The target is the lysozyme inhibitor LprI-like N-terminal domain-containing protein from Rhodobacterales, or possibly one domain of it. The site is a helical surface that mixes acidic and nonpolar side chains, and the binder is a 118-residue nanobody.

Target sequence: MKRLLAAMLCAFCVPSAVFSDPATECGGSSQVEIGACVAETLERVDLTVDIYLGFAMRAAEALDEITGRSSAVPALDAGQAAWSAYRDAHCDYVGATFGGGSGTAIGVDSCKIKLGRDRAEDLMRYAQ

Starting nanobody: QVQLVESGGGLVQAGGSLRLSCAASRSLLFFLSMGWYRQAPGKQRELVADIRLSRKTNYADSVKGRFTIARDNAKNTAYLQMNSLKPEDTAVYYCNARKSPGGGNSLWGQGTQVTVSS

Predicted starting complex, target first:
């Protein structure tokens, strides 16, 4: 019984997915350099979200035209608005967890990068 | 041809508020960003605020906390709410729409005058 329970626990021991931390991806030697790199990375991620959203919007428009329904475009637009508001509010909370300490801006931008990458991946599924 | 038409400018006392509107003749969903620029006499045109398709916003430092940009895609309209206006906000305000980050296919409105008296 103890051996079976241990085996079942080990069978679910999946290696933790290594999610790149944006600050670690940046190779700067100071917080000023890391902060600049993370800010530039966030700008590129935000542009990627814009581009993939544009492709997904064109696909949604084509679907609504084929079906004769006004449903996919408004739903994608509303979802994007909600996602953007969620990212801002959540990353403001992440910033608050620093208690006014150093690295707050890097922490906020890193939070936005991670959620932006997830959003871009989701949007890519609907870009075709 | 897409046309952008600004409205909502005028004369206002310092500390007052105005709301600018930019109506587009086509859906705003086809533009990467919508924004507002301003130009005072003898000065270069400068970015005031923009809002991307993704809803990411960007503001000039001089207007942060006082101005808010928004888009209403159902009405094909972008808005600039301007609060706590100062005489240095006096300018012609231009609506801008861009399809790419490089500025290609930029479209401009004709502008609306904002005058803030002391």
């Amino acid at each position: 019984m103890k051996r079976l329970l241990a085996a079942m626990l080990c069978a679910f021991c999946v290696p933790s997915a290594v999610f790149s931390d944006p600050a670690t991806e940046c190779g700067g030697s100071s917080q000023v350099e890391i902060g600049a790199c993370v800010a530039e990375t966030l700008e590129r991620v935000d542009l990627t979200v814009d581009i993939y959203l544009g492709f997904a919007m064109r696909a949604a428009e084509a679907l609504d035209e084929i079906t004769g329904r006004s449903s996919a475009v408004p739903a994608l637009d509303a979802g994007q608005a909600a996602w953007s508001a969620y990212r801002d509010a959540h990353c403001d909370y992440v910033g608050a967890t620093f208690g006014g300490g150093s690295g707050t801006a890097i922490g906020v931008d890193s939070c936005k990068i991670k959620l932006g990458r997830d959003r871009a991946e989701d949007l890519m599924r609907y870009a075709q | 041809q897409v046309q952008l038409v600004e409205s909502g400018g005028g004369l206002v006392q310092a500390g007052g508020s105005l709301r600018l509107s930019c109506a587009a003749s086509r859906s705003l969903l086809f533009f990467l960003s919508m924004g507002w620029y301003r130009q005072a006499p003898g000065k270069q045109r400068e970015l005031v605020a923009d809002i991307r398709l993704s809803r990411k916003t960007n503001y000039a430092d001089s207007v942060k906390g006082r101005f808010t940009i928004a888009r209403d895609n159902a009405k094909n309209t972008a808005y600039l709410q301007m609060n706590s206006l100062k005489p240095e906000d006096t300018a012609v305000y231009y609506c801008n729409a861009r399809k790419s980050p490089g500025g290609g296919n930029s479209l401009w409105g004709q502008g609306t005058q904002v005058t803030v008296s002391s």

Numbering is sequential along each chain and follows no antibody scheme. All structures and binding effects here are model predictions, so experiments might show something different. Each step alters the running best, which at first is the starting nanobody.

## Step 1

What happens with S54Y/P101R, in CDR2 and CDR3?

Prediction: The pair is predicted to impair binding severely and is dropped. Originally, binder S54 hydrogen-bonds to target D50 and Q80, while binder P101 rests on target L47. The variant has no reliable pose. Tyrosine may be too bulky, or arginine ill-suited to a nonpolar neighbor, but their effects cannot be separated.

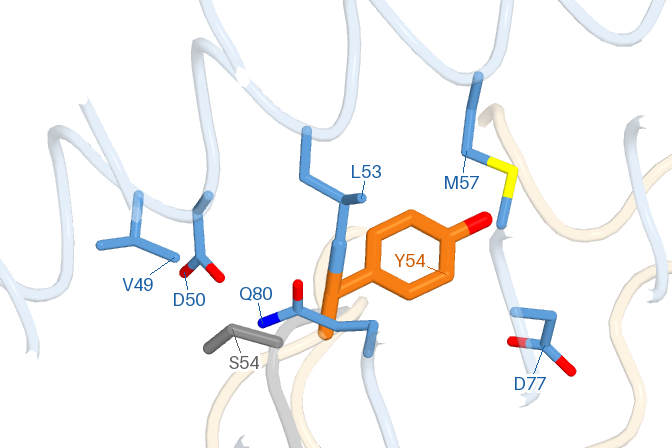
S54Y near target D50 and Q80, with the old side chain gray, the new one orange and target residues blue. Throughout, dashed lines are the polar contacts of just the one model drawn; the description keeps to bonds found in a majority of the models.

## Step 2

How does L32K/R52K, spanning CDR1 and CDR2, fare?

Prediction: It is predicted to be strongly deleterious and is discarded. Binder L32 lies against target D50, and binder R52 forms salt bridges with target E43 and D50. With the lysines, the complex cannot be modelled confidently. Positive charge alone seems insufficient, even beside these acids.

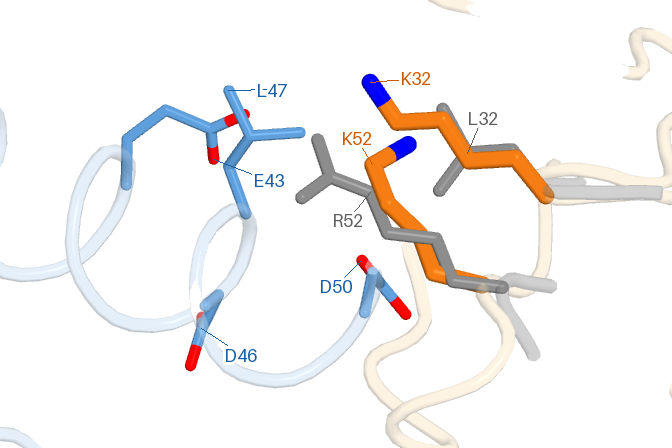
L32K/R52K overlaid on the earlier pose, with target E43, D46, L47 and D50.

## Step 3

What does L29Q/S54H do in CDR1 and CDR2?

Prediction: These substitutions are predicted to impair binding greatly, so the starting nanobody stays. Binder L29 makes a nonpolar contact with target M57, and binder S54 sits by target D50 and Q80. No dependable pose emerges for the variant. Either the polar glutamine or the larger histidine could be responsible.

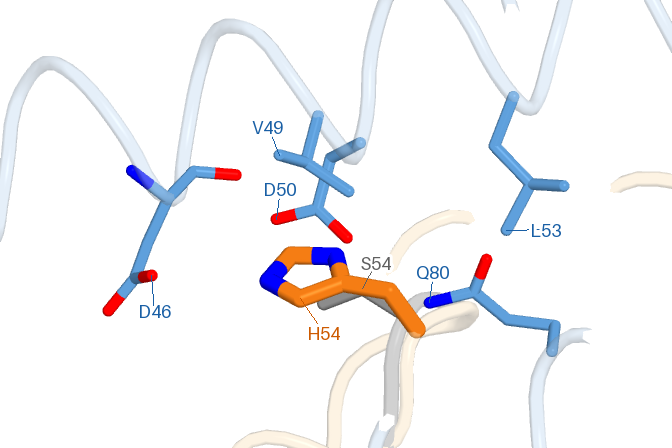
S54H overlaid on the earlier pose, near target D50, L53 and Q80.

## Step 4

What is the effect of L29I/F30W, at neighboring CDR1 positions?

Prediction: The pair is predicted to improve binding and becomes the running best. Binder I29 keeps leucine's contact with target M57 and also reaches E61. Binder F30 only leans on target E61, whereas W30 hydrogen-bonds to it and lies against target R58. Tryptophan's broad ring and NH donor plausibly suit this charged patch, though the gain belongs to the pair.

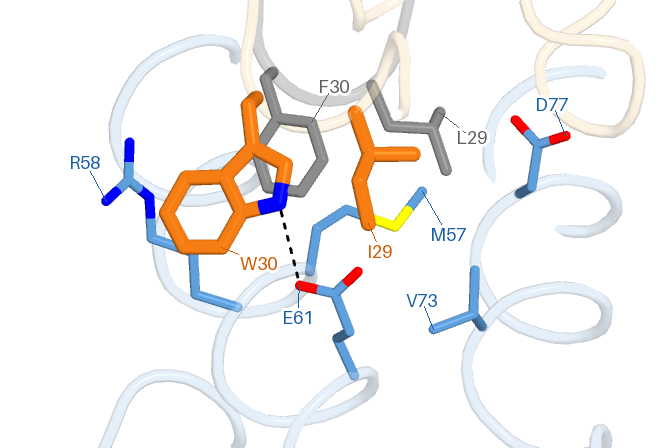
L29I/F30W with target M57, R58 and E61.

## Step 5

How does S27G in CDR1 compare?

Prediction: It is predicted to be neutral and is not kept. Serine and glycine both only graze target E61, so little seems to be at stake. Elsewhere, binder N73 gains a backbone hydrogen bond to target D77, while binder D72 comes near that same acid, a potentially repulsive pairing.

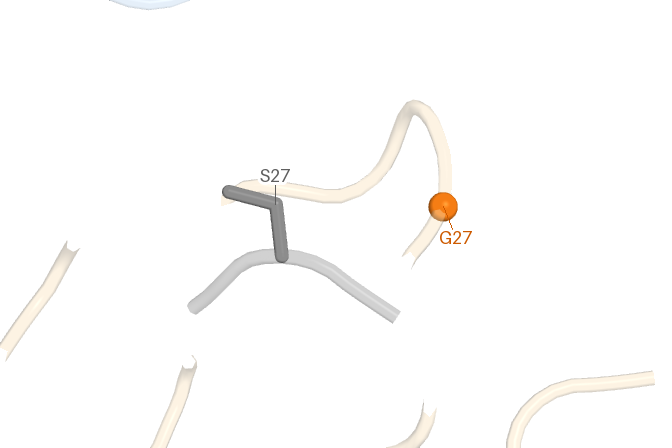
S27G with the old binder overlaid on the new pose and no target residue close enough to draw.

## Step 6

What follows from R52N in CDR2?

Prediction: This substitution is predicted to impair binding and is set aside. Binder R52's salt bridges to target E43 and D50 give way to a hydrogen bond with D50. Binder S54 also rearranges, losing its bonds to target D50 and bonding instead to S84 and, in a different way, Q80. Short, uncharged asparagine probably cannot span the acids as arginine does.

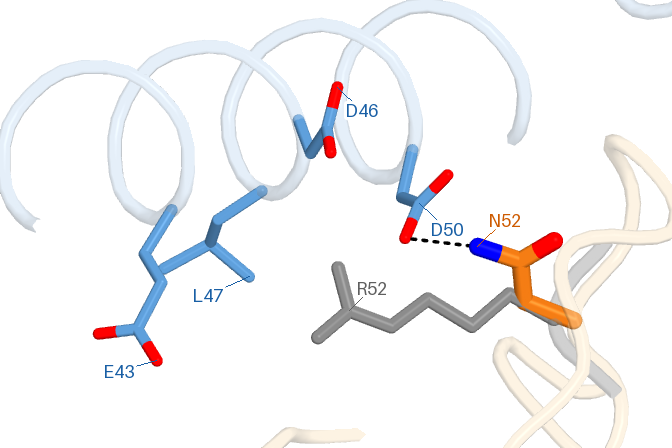
R52N with target E43, D46, L47 and D50.

## Step 7

What happens with S54G in CDR2?

Prediction: The change is predicted to be neutral, and serine stays. Binder G54 loses serine's side-chain hydrogen bond and packing with target D50, but the backbone bonds to target D50 and Q80 persist. The hydroxyl therefore appears dispensable, with the backbone doing the useful work.

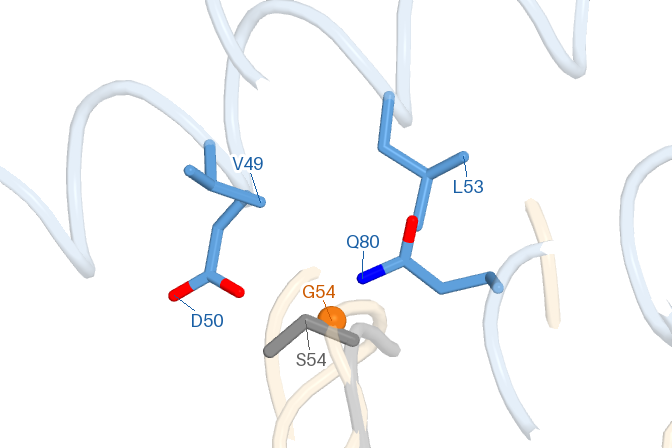
S54G near target V49, D50, L53 and Q80.

## Step 8

How does W30F/R52S, in CDR1 and CDR2, fare?

Prediction: The combination is predicted to be highly deleterious and is dropped. Binder F30 merely touches target E61, without tryptophan's hydrogen bond or its contact with target R58. Binder S52 hydrogen-bonds to target D50, but the salt bridges are gone. Binder L53 gains a backbone bond to target D50, while binder S54 loses its bond to target Q80. The loss at position 52 echoes R52N, though both substitutions may contribute.

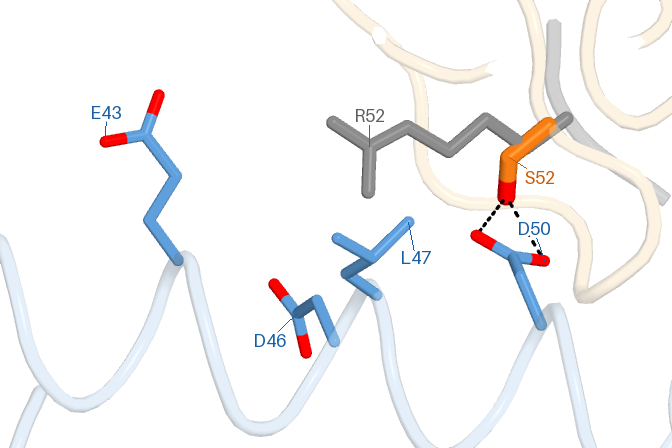
R52S with target E43, D46, L47 and D50.

## Step 9

What does L53K do in CDR2?

Prediction: Lysine here is predicted to impair binding sharply, so leucine remains. Binder L53 nestles against the target's own L53, and the variant cannot be placed with confidence. The likely cost is putting a charge into a hydrophobic contact, where it loses water without gaining a partner.

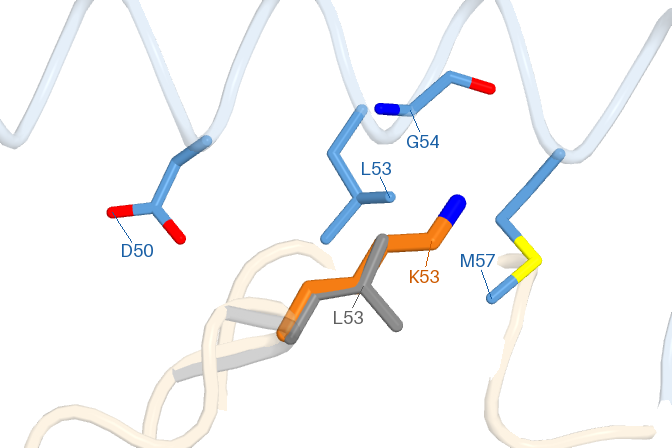
Binder L53K overlaid on the earlier pose, with target D50, L53, G54 and M57.

## Step 10

What is the effect of R55Y in CDR2?

Prediction: The substitution is predicted to be beneficial and joins L29I/F30W in the running best. Binder R55 forms a salt bridge with target D77 and touches A81 and S84. Y55 hydrogen-bonds to target D77 and lies across D77, Q80 and A81. A rigid ring with a polar tip may cover this helix well enough to outweigh the lost charge pairing.

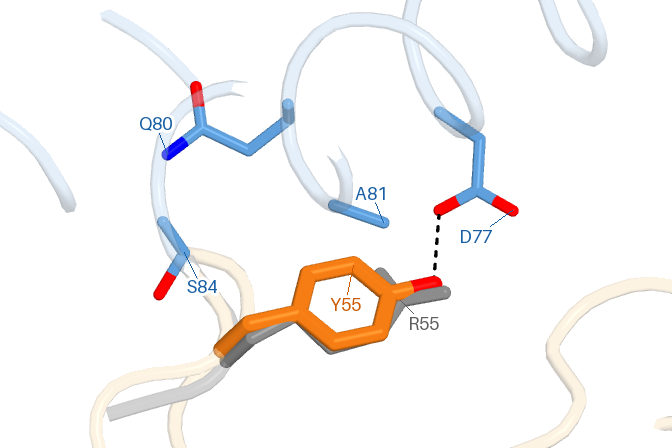
R55Y with target D77, Q80, A81 and S84.

## Step 11

How does L32F in CDR1 compare?

Prediction: Phenylalanine is predicted to improve binding and is carried forward. Binder L32 touches target D50, while F32 also reaches target L47. The added hydrophobic contact probably explains the gain, which comes even though binder R52 no longer presses against target D50 and binder S54 loses its backbone bond to that residue.

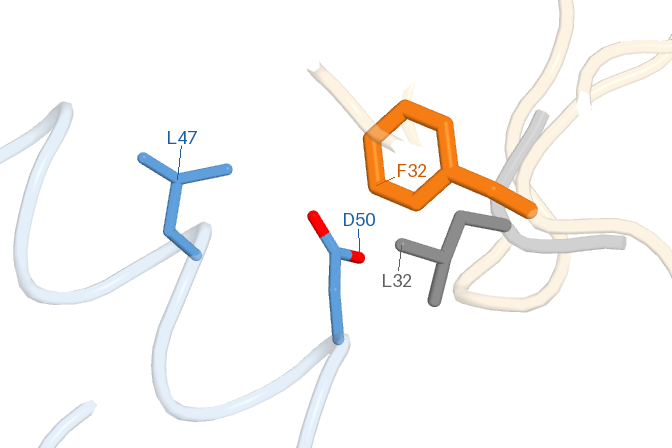
L32F with target L47 and D50.

## Step 12

What follows from S33A in CDR1?

Prediction: This substitution is predicted to be neutral, leaving the running best unchanged. Neither serine nor alanine makes lasting contact with the target, so removing the hydroxyl probably matters little to the interface.

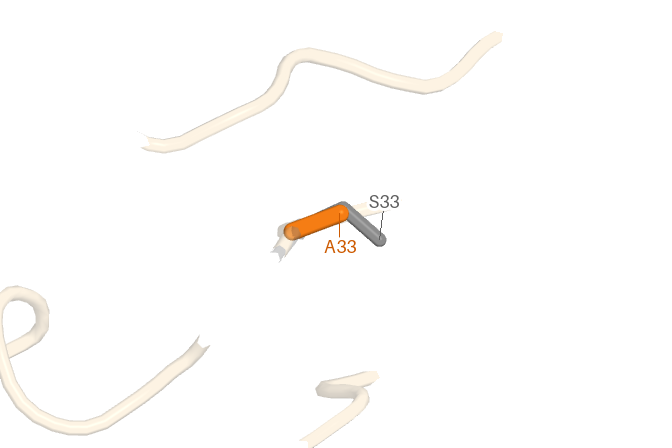
S33A, with no target residue close enough to draw.

## Step 13

What happens with F32V/Y55L, in CDR1 and CDR2?

Prediction: Together they are predicted to be severely deleterious and are discarded. Binder F32 covers target L47 and D50, while binder Y55 covers target D77, Q80 and A81. The variant yields no trustworthy pose. Valine has less reach and leucine cannot hydrogen-bond through its side chain, so either or both could be at fault.

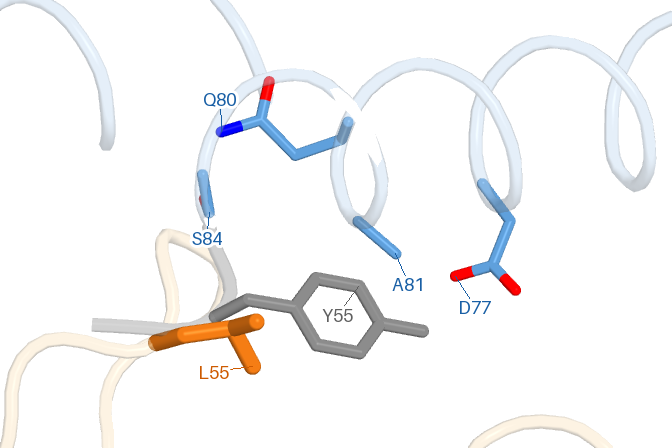
Y55L with target D77, Q80, A81 and S84.

## Step 14

How does Y55R in CDR2 fare with F32 present?

Prediction: The reversion is predicted to impair binding, and tyrosine stays. Binder R55 regains its salt bridge to target D77 and its contact with S84, but gives up the ring's packing against D77 and Q80. Binder W30 also loses touch with target R58. Tyrosine is thus favored with either leucine or phenylalanine at binder position 32.

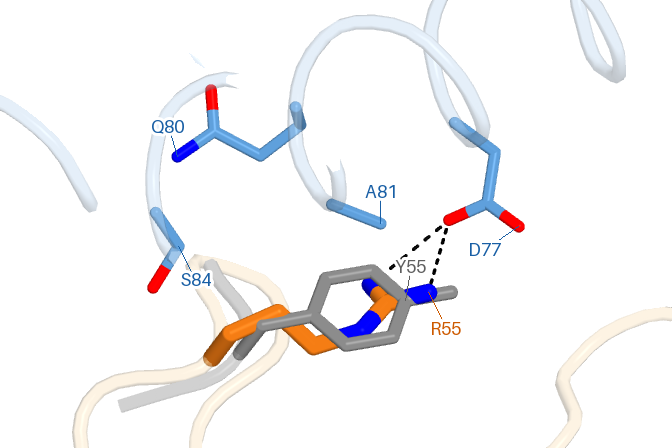
Y55R with target D77, Q80, A81 and S84.

## Step 15

What does S54P do in CDR2?

Prediction: Proline is predicted to impair binding drastically and is not kept. Binder S54 hydrogen-bonds to target D50 and, through its backbone, to Q80. The variant has no reliable pose. Since glycine is tolerated, the lost hydroxyl is an unlikely cause. More plausibly, proline distorts the loop or disrupts its bonding, as it lacks a backbone NH.

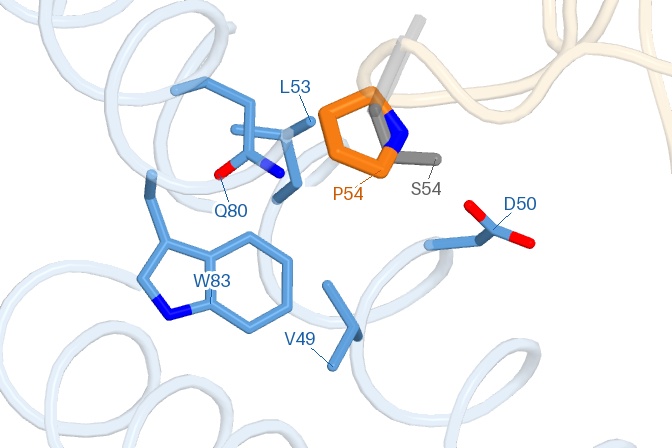
S54P overlaid on the earlier pose, near target D50, Q80 and W83.

## Step 16

What is the effect of L53F in CDR2?

Prediction: It is predicted to be deleterious, so leucine is retained. Binder L53 contacts target L53 and M57, whereas F53 contacts target L53 and G54. Binder W30 also loses its hydrogen bond to target E61. Given the lysine result too, this spot seems to need leucine's shape as well as its nonpolar character.

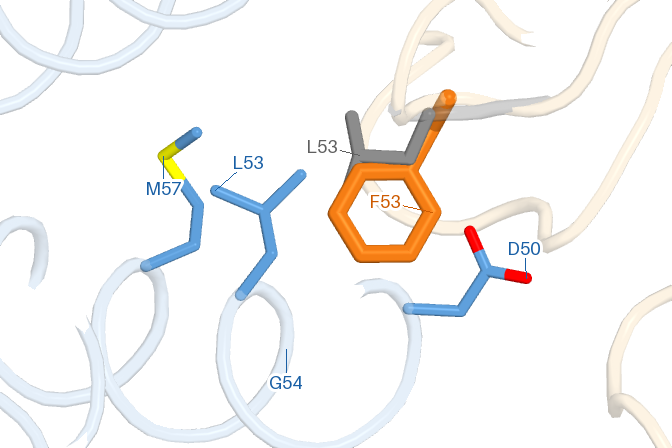
Binder L53F with target D50, L53, G54 and M57.

## What the target wants

The overall best design carries L29I/F30W/L32F/R55Y. It has a confidently modelled interface and is predicted to bind far better than the starting nanobody.

Final nanobody: QVQLVESGGGLVQAGGSLRLSCAASRSLIWFFSMGWYRQAPGKQRELVADIRLSYKTNYADSVKGRFTIARDNAKNTAYLQMNSLKPEDTAVYYCNARKSPGGGNSLWGQGTQVTVSS

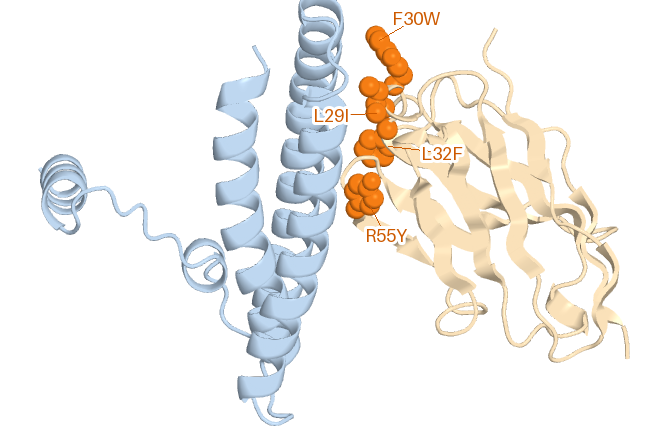
The final complex, with the target pale blue, the binder pale orange and side chains that differ from the start as orange spheres.

The predictions favor an interface carried mainly by CDR1 and CDR2. Binder position 52 prefers arginine, which bridges target E43 and D50. Binder K56 pairs with target E43 and D46, and framework N73 hydrogen-bonds to target D77, though neither is varied here.

Nonpolar contacts come from binder I29 on target M57 and V73, binder L53 on target L53 and M57, and binder F32 and P101 on target L47. Aromatic rings that can donate hydrogen bonds suit the other acids: binder W30 at target E61, favored together with I29, and binder Y55 at target D77. Binder position 54 accepts small serine or glycine, while G27 and A33 make little difference.

The predictions argue against asparagine at binder position 52, lysine or phenylalanine at 53, proline at 54 and arginine at 55. Bulky residues at 54, lysine or serine at 52, and lysine or valine at 32 are also suspect, although they appear only in paired substitutions.